Editing a nanobody against a Chloroflexota PRC-barrel protein

Target, a PRC-barrel domain-containing protein from a Chloroflexota bacterium: MRPESAHLNEKIMVNGRIHLPSHQPASVEVQRGMKIVVTDGKEVGFVGGVVVNSHSDEVTCILLCHLPVTAVYRLIPIHLIARVEAETIYLNMQFDDLETLAAHSPI

Starting nanobody: QVKLEESGGGLVQAGRSLRLSCAASEHFSSLFFIGWFRQAPGKERESVAVIVIRNGYTSYADSVKGRFTISRDNAKKTLYLQMNSLKPEDTAVYYCAAQDDDDLESLSWGQGTQVTVSS

Backbone model:
């Protein structure tokens, strides 16, 4: 089965670079396995992959692999990423807001 | 695709310990994560403990923190789950599961091993 997030000019990759305009450096690498935390520092999971626009080669979303690990990814649009430091991605989201994200179920 | 085989399950009294093993057909460096899951009668399968291979990050379900320890032997391609202070609530079929590092779509599962904790 094809991933539901990969139709119409999108592809899913294990890694990608993102552009965060107010971040220093503005261009950062996102790699599968990086830790994801929400605004109060709570660990919510790790990067399962990235969604890339096939025309622009830009990453549009990262895939959240939840803790504890489930078979369902959540799609995090890049604009919800506050910063990336070392191996950690910090979101502009609270824990309770994660359920509002679109889901992607790998088969 | 990695193949996984669990062993070490059995019947054990509450308060005692048990150690599960999971043999993998591939070296762990080829995996995104590997971990232990369980399914109790009438419940959905849940994550118990997971290792993300790239950075060694480990995650535990809240219900097992402080009692269970996940570990691995890379040379033997074997994952372990040390289960201490077992409770009847830990009764379940325990599964080893993994995802290859370049696989974005599926998990590989073992056949499971039964753990039964008697009071």
């Amino acid at each position: 089965m094809r991933p539901e997030s990969a139709h119409l000019n999108e592809k899913i990759m294990v890694n990608g670079r993102i552009h965060l305009p107010s971040h220093q450096p503005a261009s950062v690498e996102v790699q599968r396995g990086m830790k994801i935390v929400v605004t109060d520092g709570k660990e919510v999971g790790f990067v399962g992959g990235v969604v890339v626009n096939s025309h622009s080669d830009e990453v549009t979303c990262i895939l959240l692999c939840h803790l504890p690990v489930t078979a369902v990814y959540r799609l995090i649009p890049i604009h919800l990423i506050a910063r990336v430091e070392a191996e950690t991605i910090y979101l502009n989201m609270q824990f309770d807001d994660l359920e509002t994200l679109a889901a992607h179920s790998p088969i | 695709q990695v193949k996984l085989e669990e062993s070490g399950g059995g019947l054990v009294q509450a308060g005692r310990s048990l150690r599960l093993s999971c043999a993998a057909s591939e070296h762990f460096s080829s995996l995104f994560f590997i971990g232990w899951f369980r399914q109790a009668p009438g419940k959905e399968r849940e994550s118990v403990a997971v290792i993300v291979i790239r950075n060694g990050y480990t995650s535990y379900a809240d219900s097992v923190k402080g009692r269970f320890t996940i570990s691995r032997d890379n040379a033997k391609k074997t994952l372990y789950l040390q289960m201490n202070s077992l409770k009847p609530e830990d009764t379940a079929v325990y599964y080893c599961a993994a995802q290859d590092d370049d696989d974005l779509e599926s998990l590989s599962w073992g056949q499971g091993t039964q753990v039964t904790v008697s009071s």

All structures and binding effects here come from computation, not measurement. Residues are numbered sequentially along each chain, not by an antibody scheme.

The site has a polar stretch at target Gln31, Arg32 and Gly33, with Lys35, Glu43 and Glu87 nearby, and two hydrophobic patches. Target Phe46, Leu67, Pro68 and Val69 meet the binder's CDR1, CDR2 and framework, while target Ile12, Met13 and Val14 meet CDR3. Each trial edits the template, the best design so far.

Trial 1 is Y57T+D100R+D101Q. Binder Tyr57 hydrogen-bonds to target Glu43 and lies against Phe46 and Leu67; both aspartates bond to target Arg32 through their backbones. The edits raise predicted affinity, and the variant becomes the template. Thr57 only grazes the target, Arg100 keeps its backbone bond, and Gln101 adds packing and a second bond with target Arg32. That extra grip may outweigh the lost ring, though no edit is isolated.

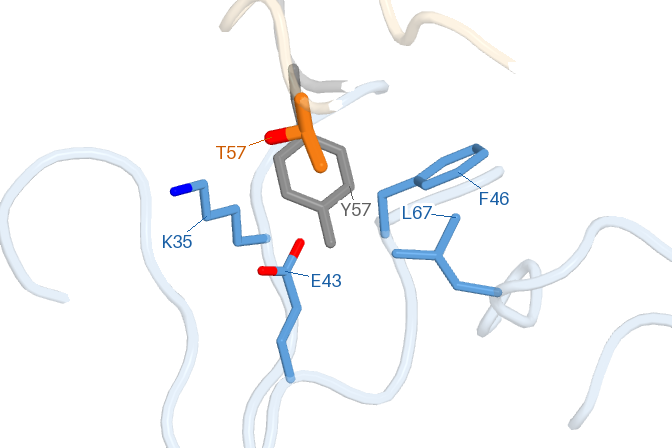
Y57T beside target Lys35, Glu43, Phe46 and Leu67, with the old side chain gray, the new one orange and target residues blue. These views use one predicted model apiece and draw its polar contacts as dashes; the text goes by what most predictions agree on, which may be fewer bonds.

Trial 2 is F33L+T58I. Binder Phe33 brushes target Val69, and Thr58 has no lasting contact. The variant is predicted to underperform the template. The new residues touch just as little, while binder Phe32 loses target Gly48 and binder Phe37 loses Val69. The binder may sit differently, but neither edit can be singled out.

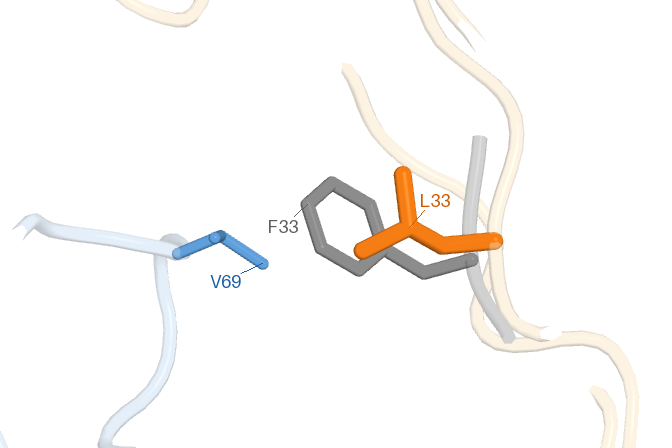
F33L beside target Val69.

Trial 3 is F33L+R54Y+L104E. Binder Phe33 brushes target Val69, Arg54 hydrogen-bonds to target Gln31 and salt-bridges to Glu87, and Leu104 covers target Ile12, Met13 and Val14. The prediction is a large loss in affinity. No reliable bound structure emerges; plausibly, removing a salt bridge and putting a charge on a hydrophobic patch are both costly.

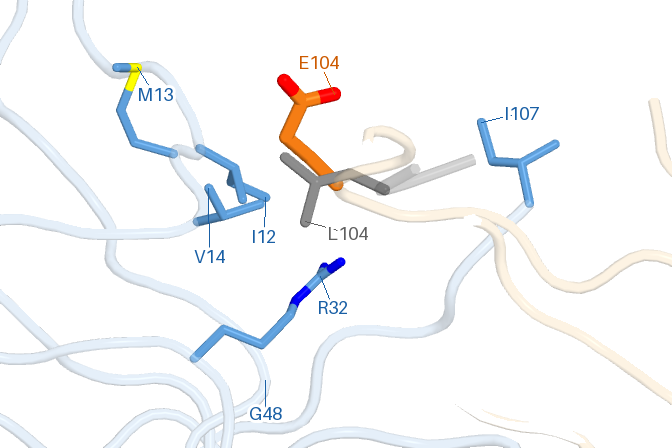
L104E with target Ile12, Met13, Val14 and Arg32.

Trial 4, F33M+R54K+L104I, replaces the same three residues, facing target Val69, Gln31 and Glu87, and the Ile12 patch. This binder is expected to bind less avidly than the template. Met33 rests on target Val69 and Ile104 keeps the patch, but Lys54 trades arginine's contacts for a bond to the backbone of target Arg32. The missing salt bridge is one possible cause.

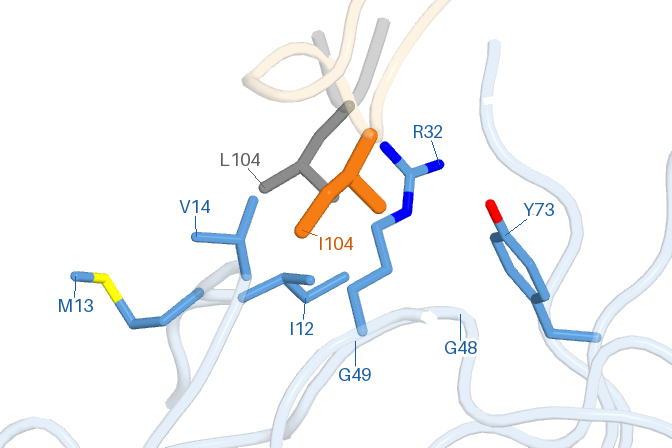
L104I with target Ile12, Met13, Val14 and Tyr73.

Trial 5 is R54G alone, at the side chain that engages target Gln31, Gly33 and Glu87. With this edit, the binder is predicted to bind far worse. Gly54 holds nothing on the target, suggesting that arginine's polar network is an anchor, though glycine may also loosen the loop.

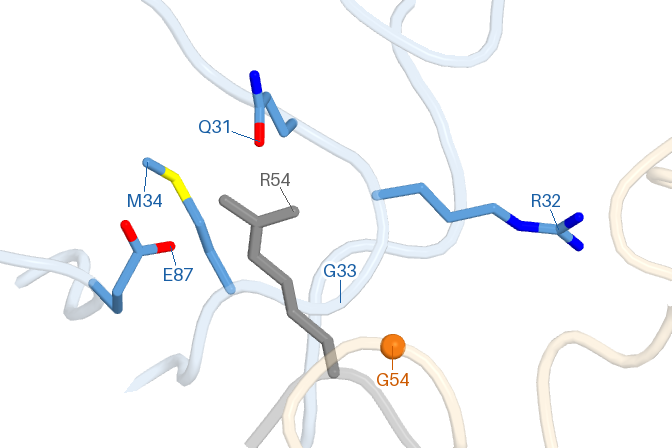
R54G with target Gln31, Gly33 and Glu87.

Trial 6 is F32I. Binder Phe32 lies against target Arg32, Gly33 and Gly48. The edit raises computed affinity and joins the template. Ile32 exchanges target Gly48 for Phe46. Binder Phe33 now also reaches Phe46, Val52 meets target Leu67, and Thr57 bonds to target Glu43. The smaller side chain probably lets both loops settle closer.

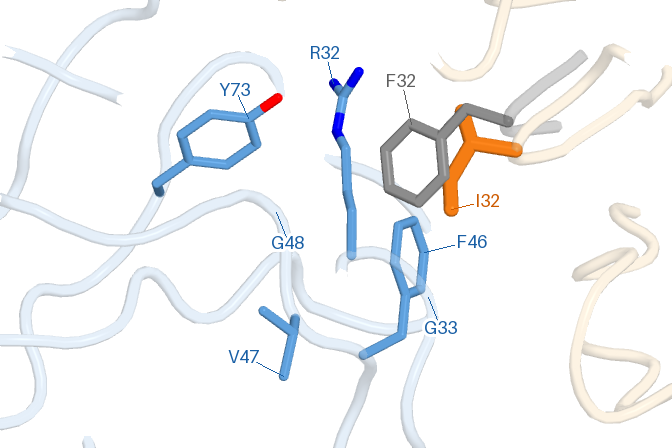
F32I with target Arg32, Gly33, Phe46 and Gly48.

Trial 7 is D102S. Binder Asp102 only skims target Val14 and Arg32. In the prediction, the variant roughly matches the template, which stays unchanged. Ser102 is equally peripheral, so the charge here seems to matter little.

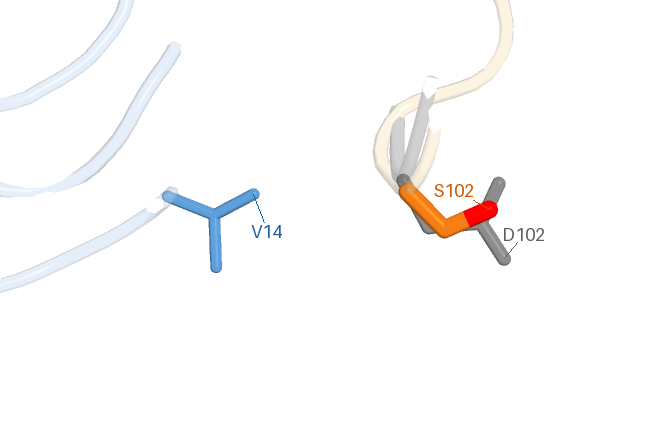
D102S beside target Val14.

Trial 8 is T57K. Binder Thr57 hydrogen-bonds to target Glu43 and touches Leu67. A large loss in affinity is predicted. Lys57 touches Glu43 without bonding to it, and binder Asn55 loses its hold on target Gly33 and Lys35. Despite the nearby acid, a long cation may fit poorly so close to target Lys35.

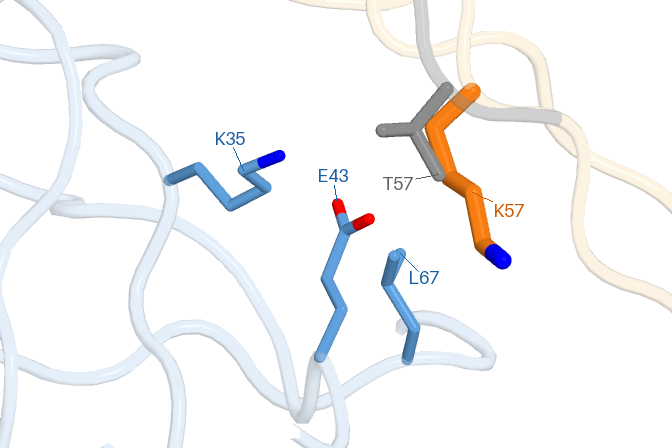
T57K with target Lys35, Glu43 and Leu67.

Trial 9 is R54K+R100Q+Q101K. Binder Arg54 holds target Gln31 and Glu87, while the other two residues bond to target Arg32. The variant is expected to bind far less avidly than the template. Lys54 retains both polar links and Gln100 its backbone bond, but Lys101 loses the second bond to Arg32, and binder Ile32 leaves target Gly33. These modest changes do not fully explain so large a drop.

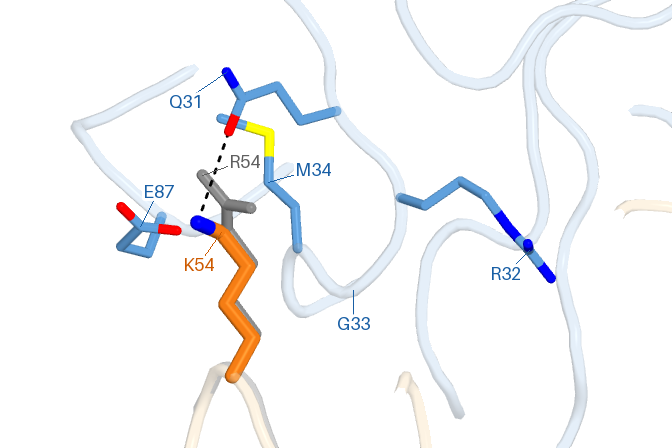
R54K with target Gln31, Gly33 and Glu87.

Trial 10 is N55R+D102A+L104P. Binder Asn55 bonds to the backbone of target Gly33 and touches Lys35; binder Asp102 is peripheral, and Leu104 covers the target's Ile12 patch. Modelled binding is far worse. Arg55 gains a salt bridge to target Glu43 but loses the Gly33 bond and sits near positive Lys35. Ala102 stays peripheral, and Pro104 loses target Met13. Repulsion and lost packing may outweigh several new backbone bonds.

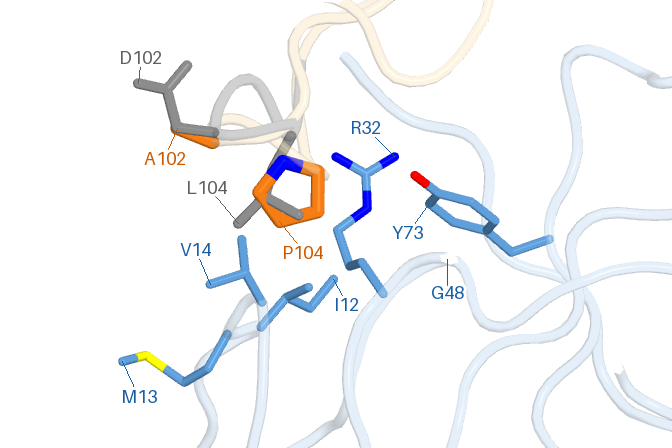
L104P and D102A with target Ile12, Met13, Val14, Arg32 and Tyr73.

Trial 11 is S59E. Binder Ser59 rests on target Leu67. The edit sharply lowers predicted affinity. Glu59 touches the same leucine, so the likely cost is holding a carboxylate against a hydrophobic surface with no partner charge.

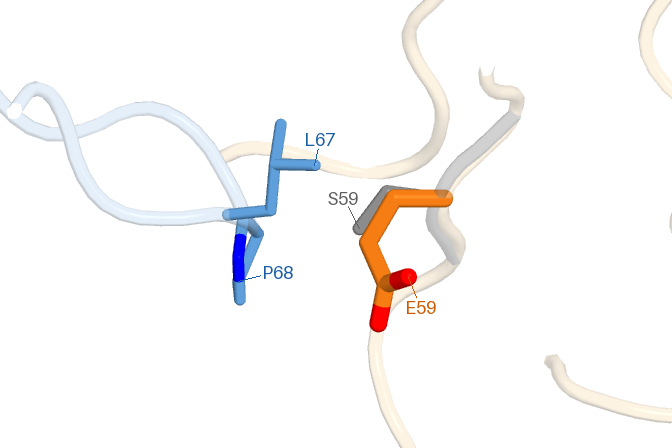
S59E beside target Leu67 and Pro68.

Trial 12 is Q99D. Binder Gln99 hydrogen-bonds to target Arg32. As modelled, the variant underperforms the template. Asp99 forms a salt bridge with Arg32, but binder Asn55 loses its bond to target Gly33. The shorter side chain may make its ion pair at the expense of the fit elsewhere.

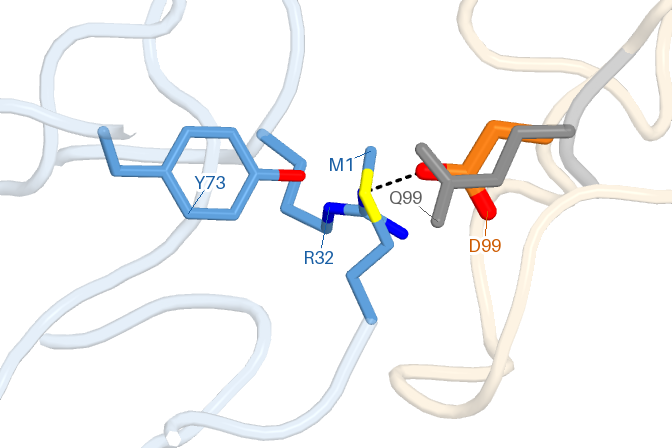
Q99D with target Met1, Arg32 and Tyr73.

Trial 13 is N55E+Q101W. Binder Asn55 and Gln101 bond to the target backbone at Gly33 and Arg32, respectively. The computed result is a large loss in affinity. The binder's placement is too uncertain to read contacts. Glutamate cannot donate a hydrogen bond as an amide can, and tryptophan is much bulkier than glutamine; either could be responsible.

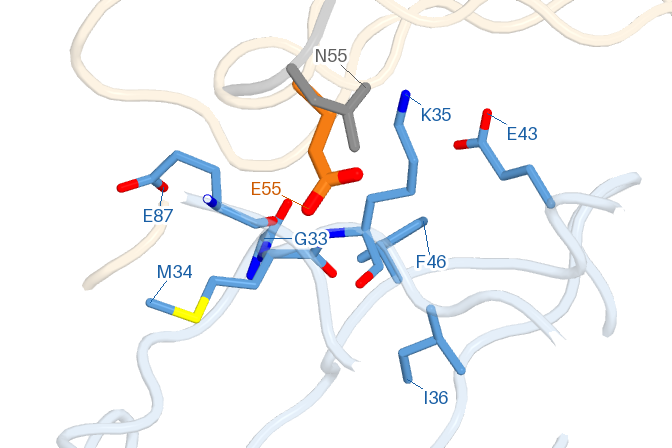
N55E, laid onto the earlier design's pose, with target Gly33, Lys35, Glu43 and Glu87.

Trial 14 is R54Q+E105L. Binder Arg54 pairs with target Glu87 and bonds to Gln31, while binder Glu105 only grazes target Pro106 and Ile107. This variant is expected to bind far less avidly than the template. It yields no dependable complex. Losing the charge at position 54 is a plausible cause, consistent with R54G, but E105L may contribute.

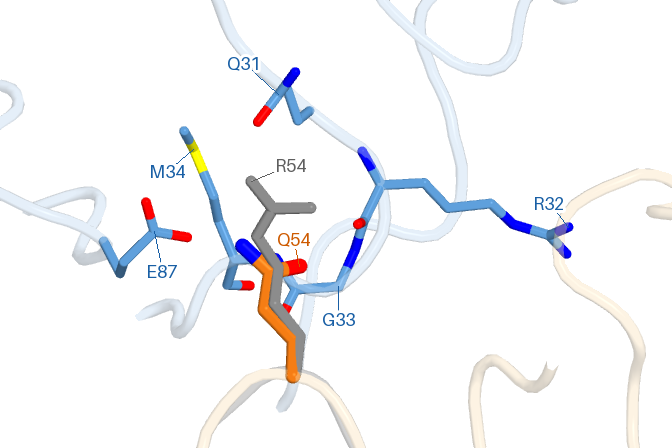
R54Q, laid onto the earlier design's pose, with target Gln31, Gly33 and Glu87.

Trial 15 is I32V+F33L. Binder Ile32 touches target Arg32, Gly33 and Phe46, and binder Phe33 also meets Phe46. With both edits the binder is predicted to bind better, and it becomes the template. Val32 gives up Gly33 but keeps the other two contacts, and Leu33 keeps Phe46, so contacts alone do not explain the gain. F33L was part of a loss in trial 2, so its effect may depend on the accompanying residues.

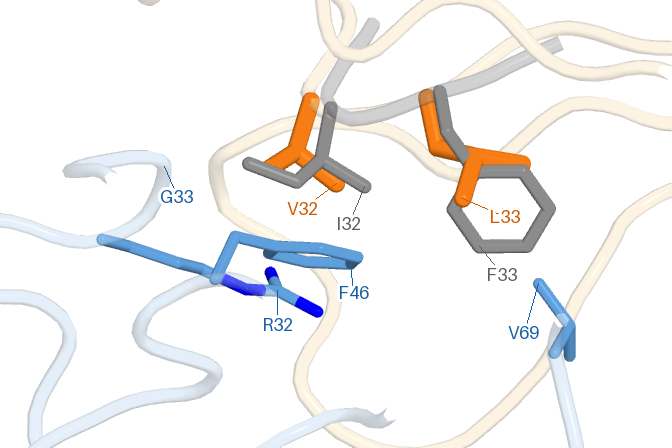
I32V and F33L with target Arg32, Gly33, Phe46 and Val69.

Trial 16 is L33V. Binder Leu33 lies against target Phe46. The edit lowers predicted affinity and is not kept. Val33 still reaches Phe46, but its shorter, β-branched side chain may fill the space less well.

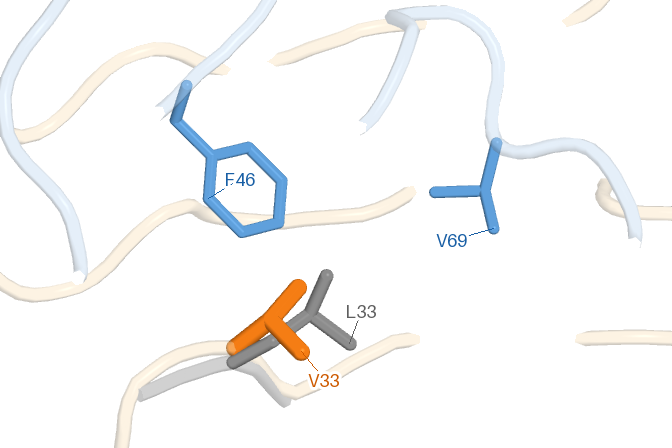
L33V with target Phe46 and Val69.

The best design comes from trial 15. It carries F32V+F33L+Y57T+D100R+D101Q and is predicted to bind far better than the start, with a confidently modelled interface.

Final nanobody: QVKLEESGGGLVQAGRSLRLSCAASEHFSSLVLIGWFRQAPGKERESVAVIVIRNGTTSYADSVKGRFTISRDNAKKTLYLQMNSLKPEDTAVYYCAAQRQDDLESLSWGQGTQVTVSS

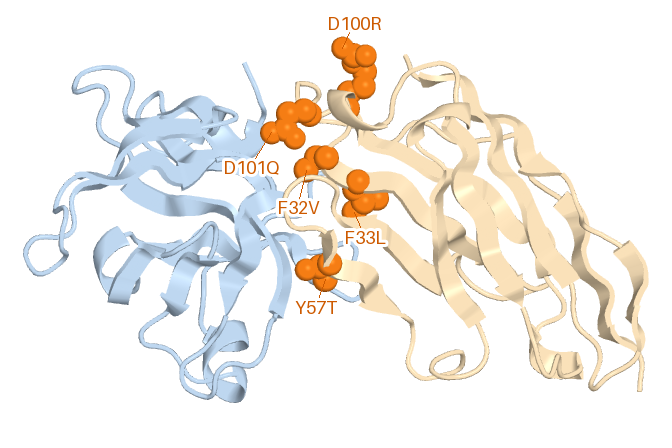
The whole final complex, target pale blue and binder pale orange, with side chains that differ from the start as orange spheres.

The predictions favor a binder that holds the target's polar stretch with well-placed hydrogen bonds. Binder Arg54, reaching target Gln31 and Glu87, is the clearest anchor: every variant replacing it fares worse, even with lysine, although only glycine is tried alone. Neutral amides are favored at binder positions 55, 99 and 101, bonding to target Gly33 and Arg32, with only position 99 tested singly. Binder positions 100 and 103 hold Arg32 through their backbones, and 102 tolerates serine.

Around this center, the predictions favor compact aliphatic side chains on the binder: valine or isoleucine at 32 and leucine at 33 against target Phe46, and leucine at 104 over target Ile12, Met13 and Val14. Small, neutral residues suit binder positions 57 and 59. The predictions disfavor lysine at 57, glutamate at 59, aspartate at 99 and trimming 33 to valine. A nearby opposite charge, or even a new salt bridge, is not enough to improve modelled binding when existing hydrogen bonds are lost.